Designing a minibinder against the RNA polymerase alpha subunit of Bdelloidea

Target sequence: MIRGGMVGLATPRIVHGCTTRNESNGSVYVRILYEPIRGQEGDIHERRVEFQLAKGRQTHIEEEEFDMGSYQIREAIRTVEVTRANGQIQEINAPFDNVNAIELDWLFIIEDRNIRSLERSSR

Starting binder sequence: DEYAIKIGETLKVPMEVNGKDFTLHIRRESKTTAEAEFANKDKIVILEISIDGLSYKIKAYEYEGIPDIVKAVRKFLDKNLKEILKNN

Co-folded model of the target and the binder:
Amino acid sequence: MIRGGMVGLATPRIVHGCTTRNESNGSVYVRILYEPIRGQEGDIHERRVEFQLAKGRQTHIEEEEFDMGSYQIREAIRTVEVTRANGQIQEINAPFDNVNAIELDWLFIIEDRNIRSLERSSR
Amino acid sequence: DEYAIKIGETLKVPMEVNGKDFTLHIRRESKTTAEAEFANKDKIVILEISIDGLSYKIKAYEYEGIPDIVKAVRKFLDKNLKEILKNN
């Protein structure tokens, strides 16, 4: 449920779900790191999604929620990390470029030397 | 009364939580439903709230002090929803 329709209010600049697309020249290993959450009992919840992404392919990562009982936290993506075939590790972190509101399917493009935070995905 | 609103109107309720100022915005969508957003002084949404009759659900973004914020908002809604959604 996306809100932001109240007059004069803005949603925070947060990515909850995304698509990663590999436009680099090789296969990469992708890690999506979410913002840590302190649970009701003081435990730290740290969600990670990891996958291999072949050249020319893309993967969609759906929004996640964490149950706090009397409310739900919409989990925010903090980091997109890429490990390249040569072992080089590169990351980008929130706040992501071009994100101006809540995003449920934001496009990150993996290029040979960078990771771009681009636009809403058209999947 | 103070909190009664017509369909399509938005009620704005100032609230202080732990020394910080916020505003609860409630827009009546129908005779029995409303949508609400809780925002900080910079007008950034912290909570999204779906209201159906006297029941409601709260979704939060990451923000300092969310448990105390939710407690304050729930206290207000539990007390006042019947008036907010009464026929007028």
């Amino acid at each position: 449920m996306i809100r932001g329709g109240m007059v004069g209010l803005a949603t925070p600049r947060i990515v909850h779900g995304c698509t990663t697309r590999n436009e680099s020249n090789g296969s990469v290993y992708v890690r999506i790191l979410y913002e840590p959450i302190r649970g009701q009992e003081g435990d730290i919840h740290e969600r990670r999604v990891e996958f291999q992404l072949a050249k020319g392919r893309q993967t969609h990562i759906e929004e996640e929620e964490f149950d706090m009982g009397s409310y739900q936290i919409r989990e925010a993506i903090r980091t997109v990390e890429v490990t390249r075939a040569n072992g080089q590790i590169q990351e980008i972190n929130a706040p992501f470029d071009n994100v101006n509101a809540i995003e449920l399917d934001w496009l990150f493009i993996i290029e040979d030397r960078n990771i771009r935070s681009l636009e809403r995905s058209s999947r | 009364d103070e909190y009664a609103i017509k369909i399509g109107e938005t009620l704005k309720v100032p609230m202080e939580v732990n020394g910080k100022d916020f505003t609860l915005h409630i827009r009546r969508e129908s005779k029995t439903t409303a949508e609400a957003e809780f925002a900080n002084k910079d007008k950034i949404v912290i909570l999204e709230i779906s209201i159906d009759g006297l029941s409601y659900k709260i979704k939060a973004y990451e923000y300092e002090g969310i448990p105390d914020i939710v407690k304050a908002v729930r206290k207000f809604l539990d007390k006042n929803l019947k008036e907010i959604l009464k026929n007028n």

Every structure and binding outcome described here was predicted by computation, and none was measured.

1. The calculation favored Glu35Ile with Ile66Val over the starting binder, and this design became the baseline for further mutations. On binder strand 3, Glu35 had only grazed target Met1 and Met6, whereas isoleucine settled against Met6, plausibly a better partner for that nonpolar side chain. Val66 preserved the binder helix's contact with target Tyr71. Neither mutation was tested alone.

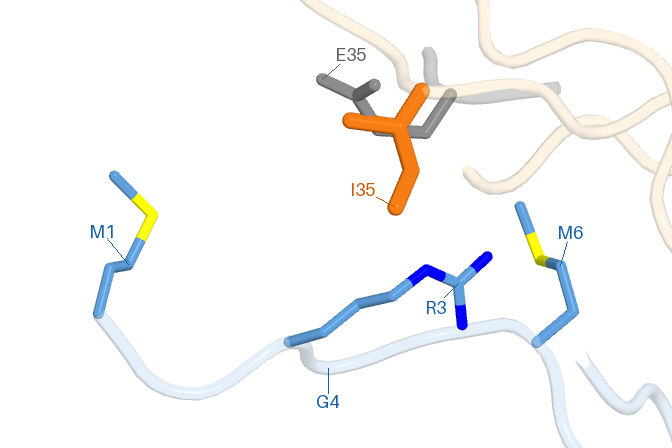
Glu35Ile beside target Met1, Arg3, Gly4 and Met6, with the old side chain gray, the new one orange and target residues blue. Only one of the repeated predictions is pictured each time, with dashes for its possible hydrogen bonds; some don't hold up in repeat predictions, and the text doesn't count them.

2. Lys43His with Ala60Leu was strongly disfavored. On binder strand 5, Ala60 had formed backbone hydrogen bonds with target Gln72 and Arg74. Leucine reached target Ile73 but lost the bond to Arg74, suggesting that its bulk disturbed the strand pairing. In a binder loop, His43 kept the backbone bond to target Ala10 but let go of Leu9.

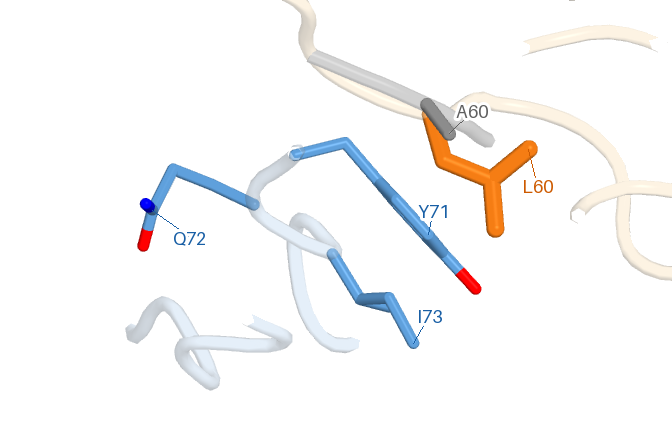
Ala60Leu with target Tyr71, Gln72 and Ile73.

3. His25Ile with Lys59Tyr was disfavored by the calculation. Ile25, on binder strand 2, still touched target Met6 and Leu9. Tyr59 lay against target Glu65, Gln72 and Arg74 but could not replace lysine's salt bridge to Glu65, a possible reason for the decline.

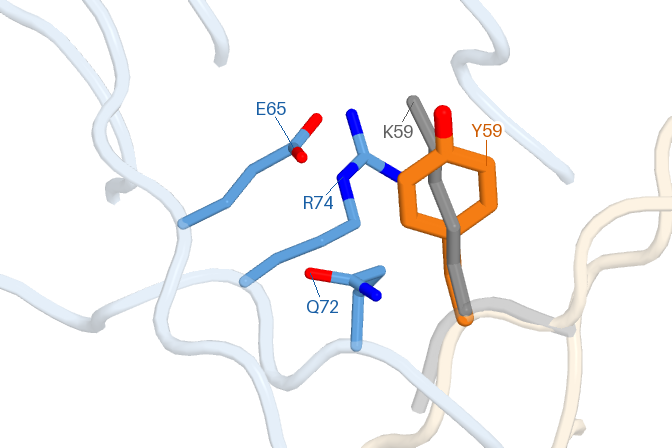
Lys59Tyr with target Glu65, Gln72 and Arg74.

4. Ala36Gly was neither favored nor disfavored, so the baseline stood. Both residues, on binder strand 3, merely brushed target Met6. A salt bridge from binder Glu48 to target Arg74 disappeared, apparently at little cost.

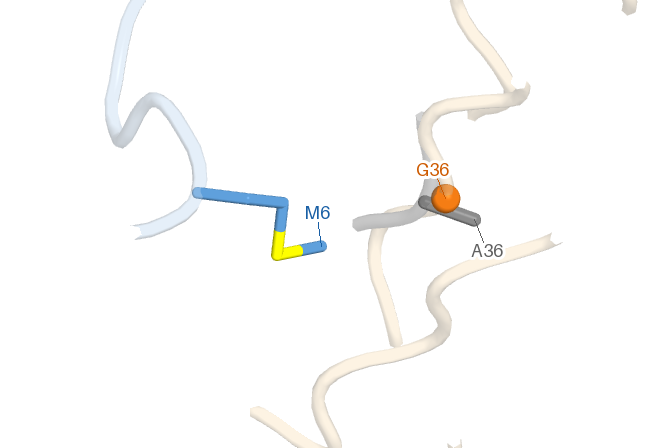
Ala36Gly near target Met6.

5. The calculation strongly disfavored Arg27Leu with Glu62Lys. Leu27, on binder strand 2, touched target Ile2 as well as Met6, while loop residue Lys62 left target Glu35 and scarcely reached Ile14 and Ile73. The binder shifted, and its Lys43 and Val45 lost target Leu9, with Lys43 also losing its backbone bond to Ala10. These losses may have outweighed the new contacts.

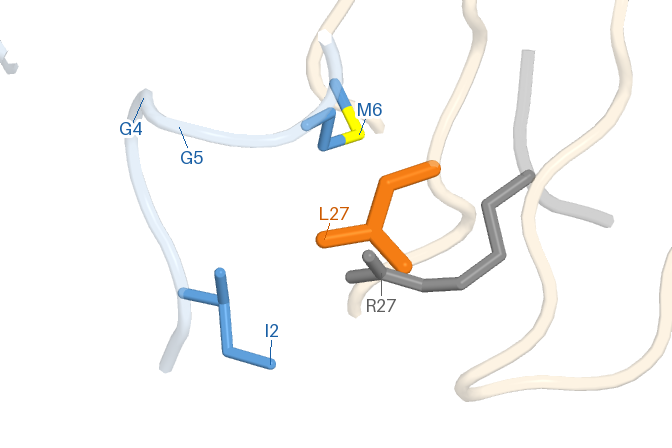
Arg27Leu with target Ile2, Gly4, Gly5 and Met6.

6. Ile26Leu with Val66Arg was also heavily disfavored, and no reliable complex was predicted. Binder Ile26 had hardly touched target Met6, whereas Val66 had rested on target Tyr71. A long, charged arginine may have fitted poorly there, although a disturbance of strand 2 by Leu26 could not be excluded.

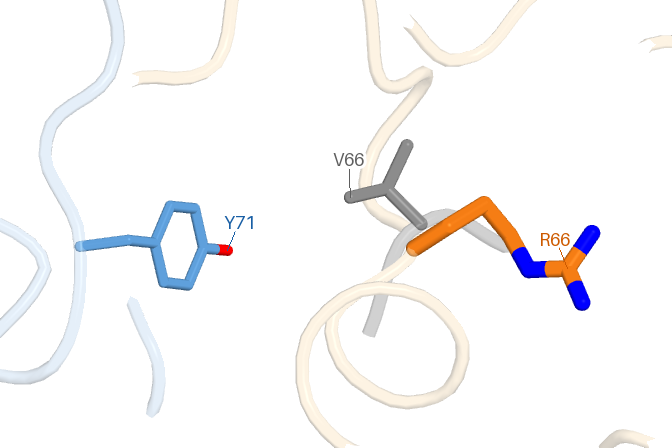
Val66Arg beside target Tyr71.

7. Pairing Ile44Leu with Tyr61Phe gave a disfavored design. Both lay in binder loops. Leu44 moved from target Pro12 to Val7 and Leu9, and Phe61, lacking the hydroxyl, lost the hydrogen bond to target Arg74 along with its own Pro12 contact. The binder slid, pulling its His25, Ala39 and Lys43 off target Leu9, so one or both original residues probably helped set its position.

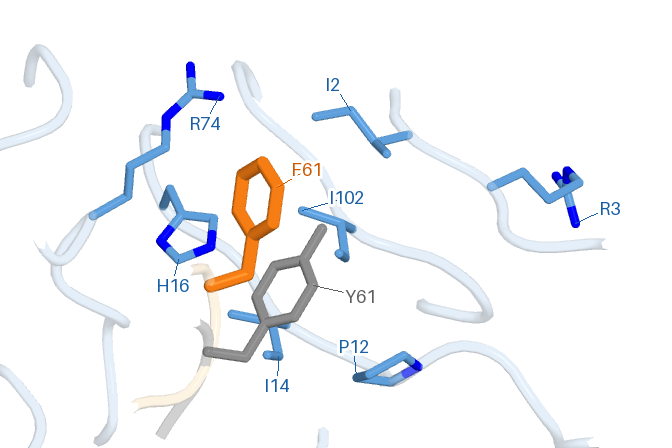
Tyr61Phe among target Ile2, Pro12, His16, Arg74 and Ile102.

8. Ala36Gly with Glu62Pro was favored, and both mutations entered the baseline. Binder Glu62 had sat close to target Glu35, placing two negative charges together. Proline removed that pairing and laid its compact ring against target Ile73 and Ala76. Because Ala36Gly alone had been neutral, the gain most likely came from proline, which may also have stiffened the loop.

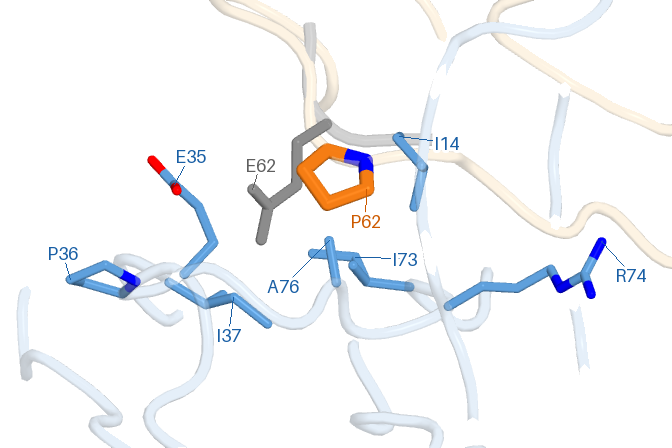
Glu62Pro with target Glu35, Ile73, Ala76 and their neighbors.

9. Against this new baseline, Lys43Val with Pro62Leu was strongly disfavored. Binder Val43 retained the contacts with target Leu9 and Ala10. Leu62 kept target Ile73 but traded Ala76 for Glu35. This hinted that proline's shape mattered beyond its nonpolar character, though the two mutations were not separated.

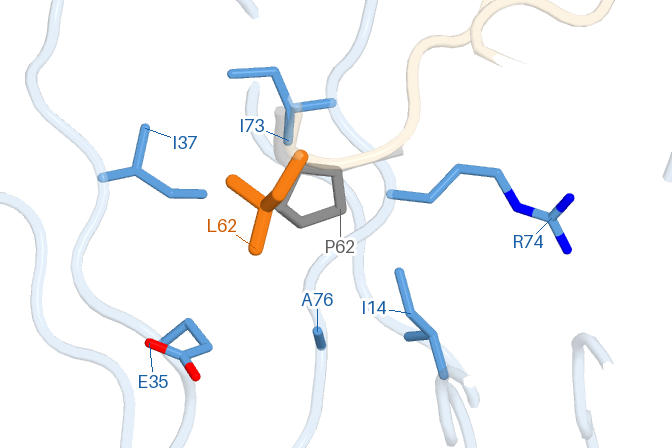
Pro62Leu with target Glu35, Ile73, Ala76 and nearby residues.

10. The calculation disfavored Ala39Leu with Pro62Ile by a wide margin. On binder strand 3, Ala39 had nestled against target Leu9, but leucine only skimmed Val7. Binder His25 lost target Met6 and Leu9, and binder Lys43 lost its bond to Ala10, as if added bulk had pried the target loop away. Ile62 exchanged target Ala76 for Ile37 and may also have contributed.

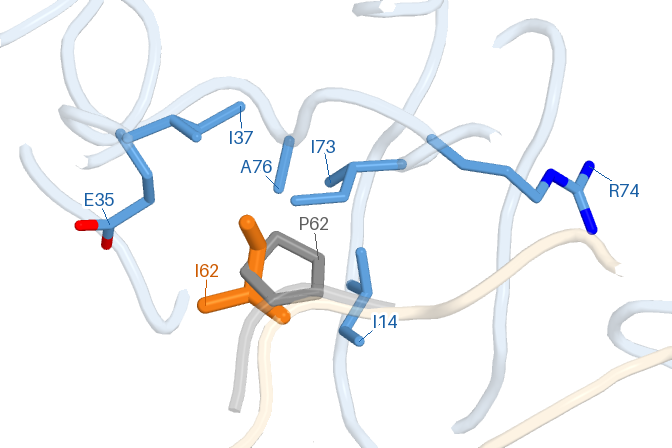
Pro62Ile with target Ile37, Ile73, Ala76 and their neighbors.

11. Ala39Met alone was strongly disfavored, leaving no trustworthy binding arrangement. The likely explanation was crowding: alanine's methyl group had left room for target Leu9 against the binder's sheet, and a long side chain would have competed for that space.

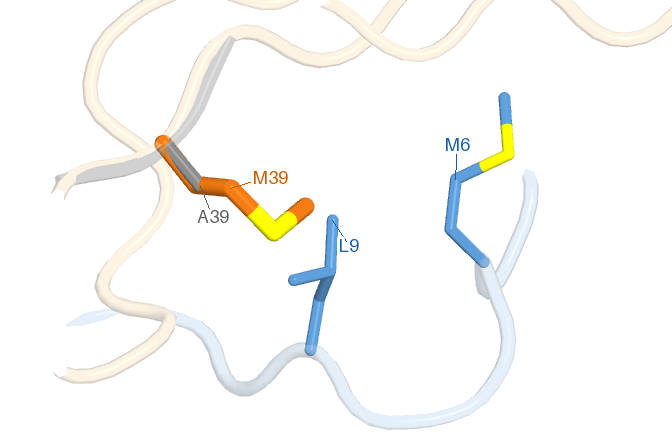
Ala39Met laid onto the earlier design's pose, with target Met6 and Leu9.

12. Glu48Asn with Lys59Glu was disfavored. Position 48, on binder strand 4, made only glancing contact before and after. Binder Glu59 still touched target Arg74, but the salt bridge to target Glu65 gave way to neighboring negative charges, which probably repelled each other.

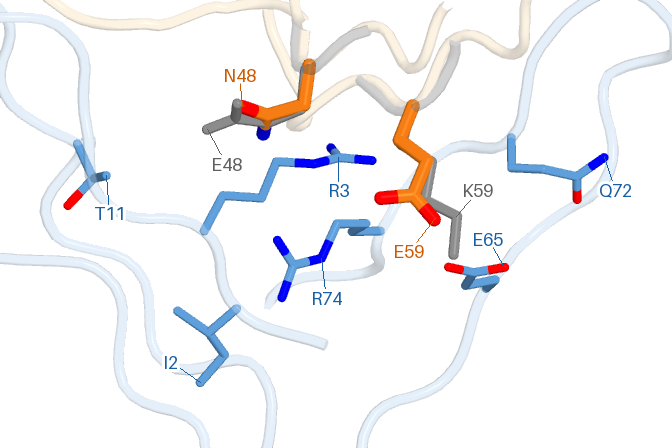
Lys59Glu and Glu48Asn with target residues including Thr11, Glu65 and Arg74.

13. The single mutation Ile44Pro was heavily disfavored, and the binder could not be placed with confidence. Isoleucine had leaned on target Pro12, while its neighbors, binder Lys43 and Val45, formed backbone bonds with target Ala10. Proline may have both removed that packing and bent the loop out of register.

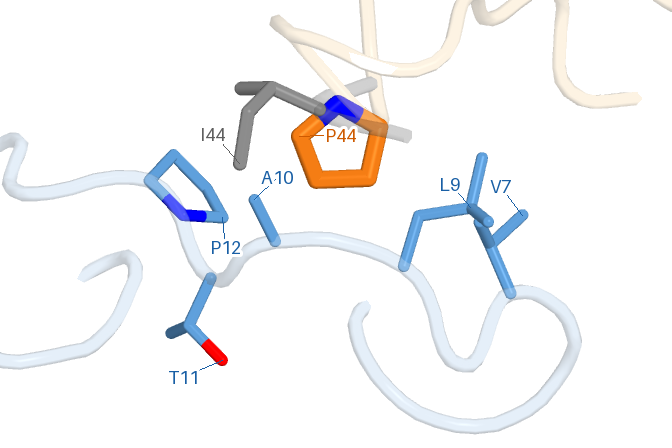
Ile44Pro with target Val7, Leu9, Ala10, Thr11 and Pro12.

14. The calculation was indifferent to Arg27Trp with Glu37Gln, and neither was kept. Binder Trp27 maintained contact with target Met6. On strand 3, Gln37 lost a hydrogen bond to the Met6 backbone but reached target Leu9. This pair of binder charges therefore seemed dispensable.

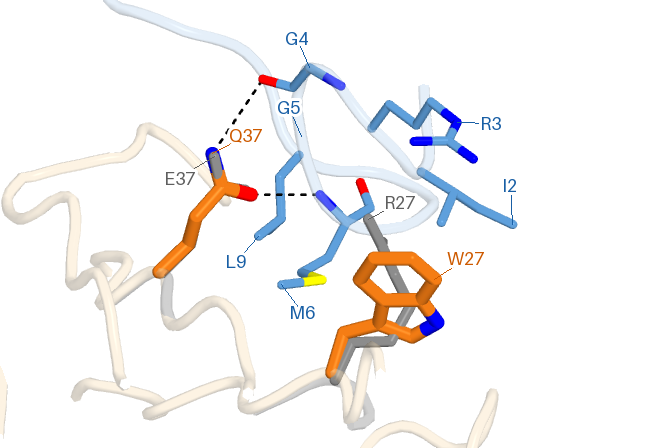
Glu37Gln and Arg27Trp with target Gly4, Gly5, Met6, Leu9 and nearby residues.

15. Lys59Leu with Tyr61Arg was strongly disfavored. Leu59 gave up the salt bridge to target Glu65, although binder Lys57 formed one instead. Arg61 gained a hydrogen bond to target His16 but brought positive charge near target Arg74, tyrosine's former hydrogen-bond partner. Binder Pro62 also lost target Ile73 and Ala76. Repulsion and lost packing were both plausible causes.

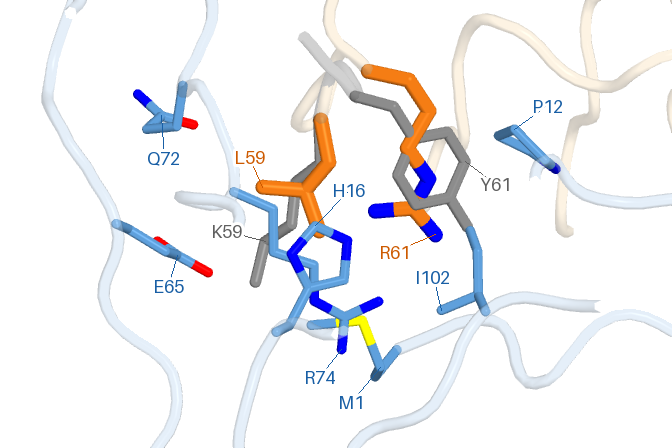
Tyr61Arg and Lys59Leu with target residues including His16, Glu65, Gln72 and Arg74.

16. Lys43Gly came out about level with the baseline and was not adopted. Glycine lost the contact with target Leu9 but kept the backbone bond to Ala10. The lysine side chain thus appeared unnecessary, which pointed toward Ala60Leu and Pro62Leu as the costlier mutations in designs 2 and 9, without proving it.

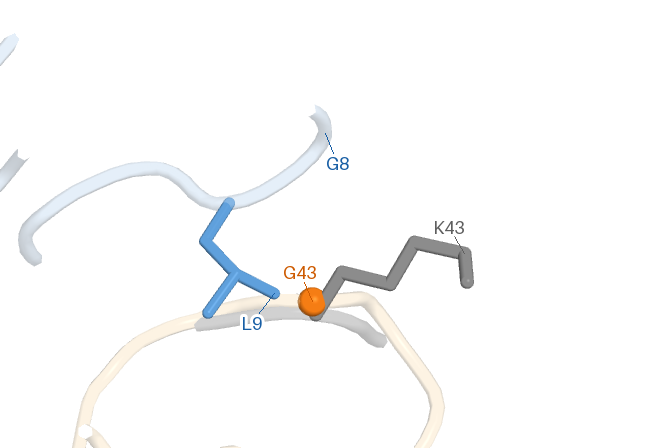
Lys43Gly beside target Gly8 and Leu9.

17. Val17Ile with Leu81Ile was neither favored nor disfavored, and the baseline remained. These conservative mutations, on binder strand 1 and the helix, made no lasting target contact. A hydrogen bond appeared between binder Glu37 and the backbone of target Gly4, without evident benefit.

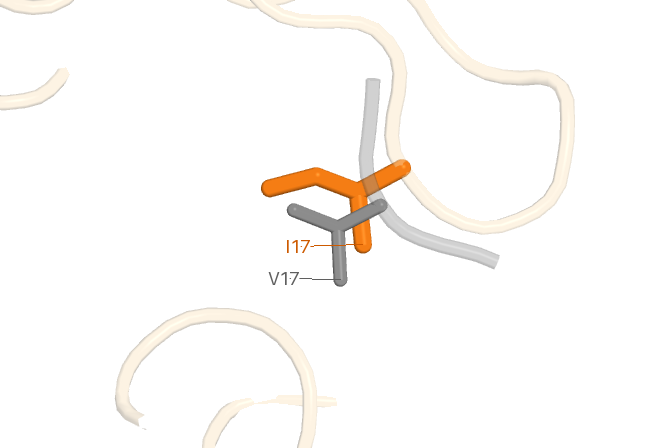
Val17Ile, with no target residue close enough to be drawn.

18. The calculation strongly disfavored Ile44Ser. The small, polar serine hardly reached target Ala10 and Pro12, and binder Pro62 lost target Ile73. Together with the leucine and proline designs, this suggested that position 44 depended on both the nonpolar bulk and the branched shape of isoleucine.

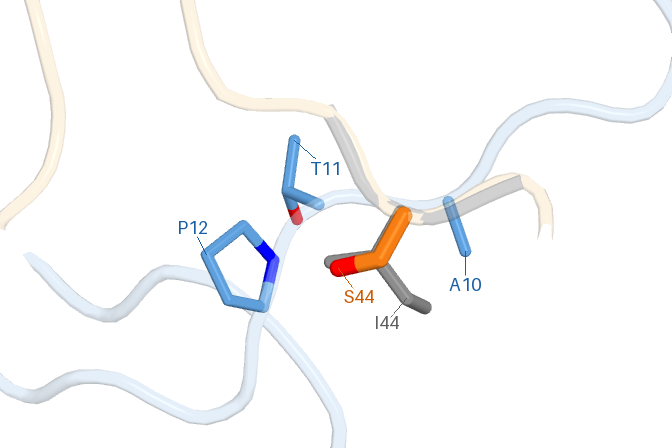
Ile44Ser with target Ala10, Thr11 and Pro12.

19. Arg74Gln, on the binder helix, was favored and carried forward. Arginine had lain against target Ser70 and hydrogen-bonded to its backbone, and glutamine also formed a hydrogen bond with Ser70. A shorter, neutral amide may have suited this small polar partner, but the contacts did not clearly explain the gain.

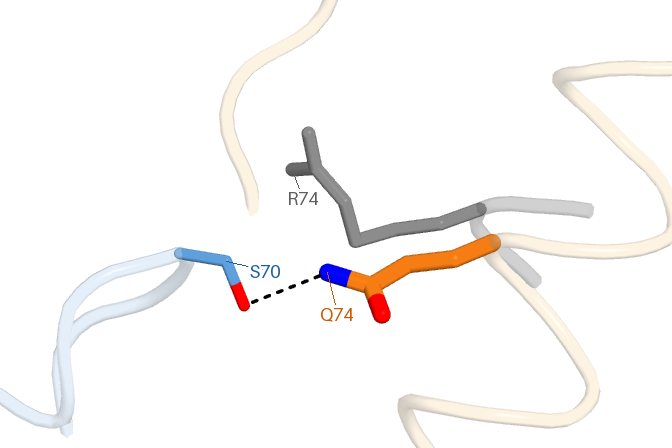
Arg74Gln beside target Ser70.

Design 19 was the best overall and was strongly favored over the start, with a confidently predicted interface. It carried Glu35Ile, Ala36Gly, Glu62Pro, Ile66Val and Arg74Gln.

Final binder sequence: DEYAIKIGETLKVPMEVNGKDFTLHIRRESKTTAIGEFANKDKIVILEISIDGLSYKIKAYPYEGVPDIVKAVQKFLDKNLKEILKNN

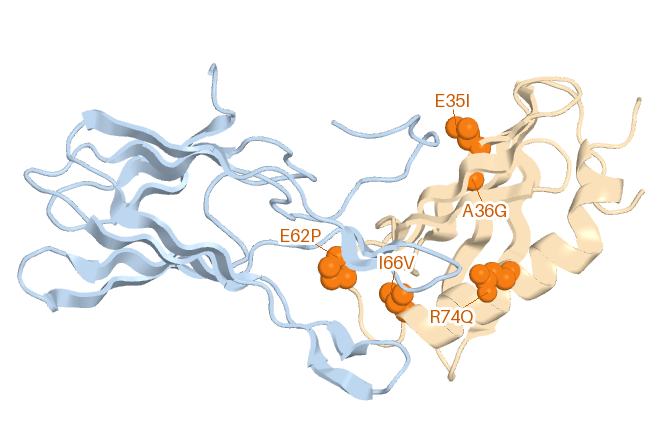
The final complex, with the target pale blue, the binder pale orange and side chains that differ from the start as orange spheres.

Overall, the predictions favored a binder that held two regions of the target through backbone hydrogen bonds. In the first, binder Ile58 and a small Ala60 paired with the target strand at Gln72 and Arg74. Around them, the preferred binder residues were a positive Lys59 facing target Glu65, an aromatic Tyr61 hydrogen-bonding to target Arg74, and a compact Pro62 against target Ile73 and Ala76. On the binder helix, nonpolar Val66 and Val70 covered target Tyr71, and neutral Gln74 met target Ser70.

In the second region, the backbone of binder positions 43 and 45 held target Ala10. Here the predictions favored a branched Ile44 against target Pro12 and a small Ala39 beside target Leu9, with binder Ile35 offering a nonpolar surface to target Met6. They disfavored added bulk at binder position 39 and proline or serine at 44. On the less direct evidence of paired mutations, they also argued against enlarging binder Ala60, removing the positive charge at 59, replacing Tyr61 or Pro62, and placing arginine at 66.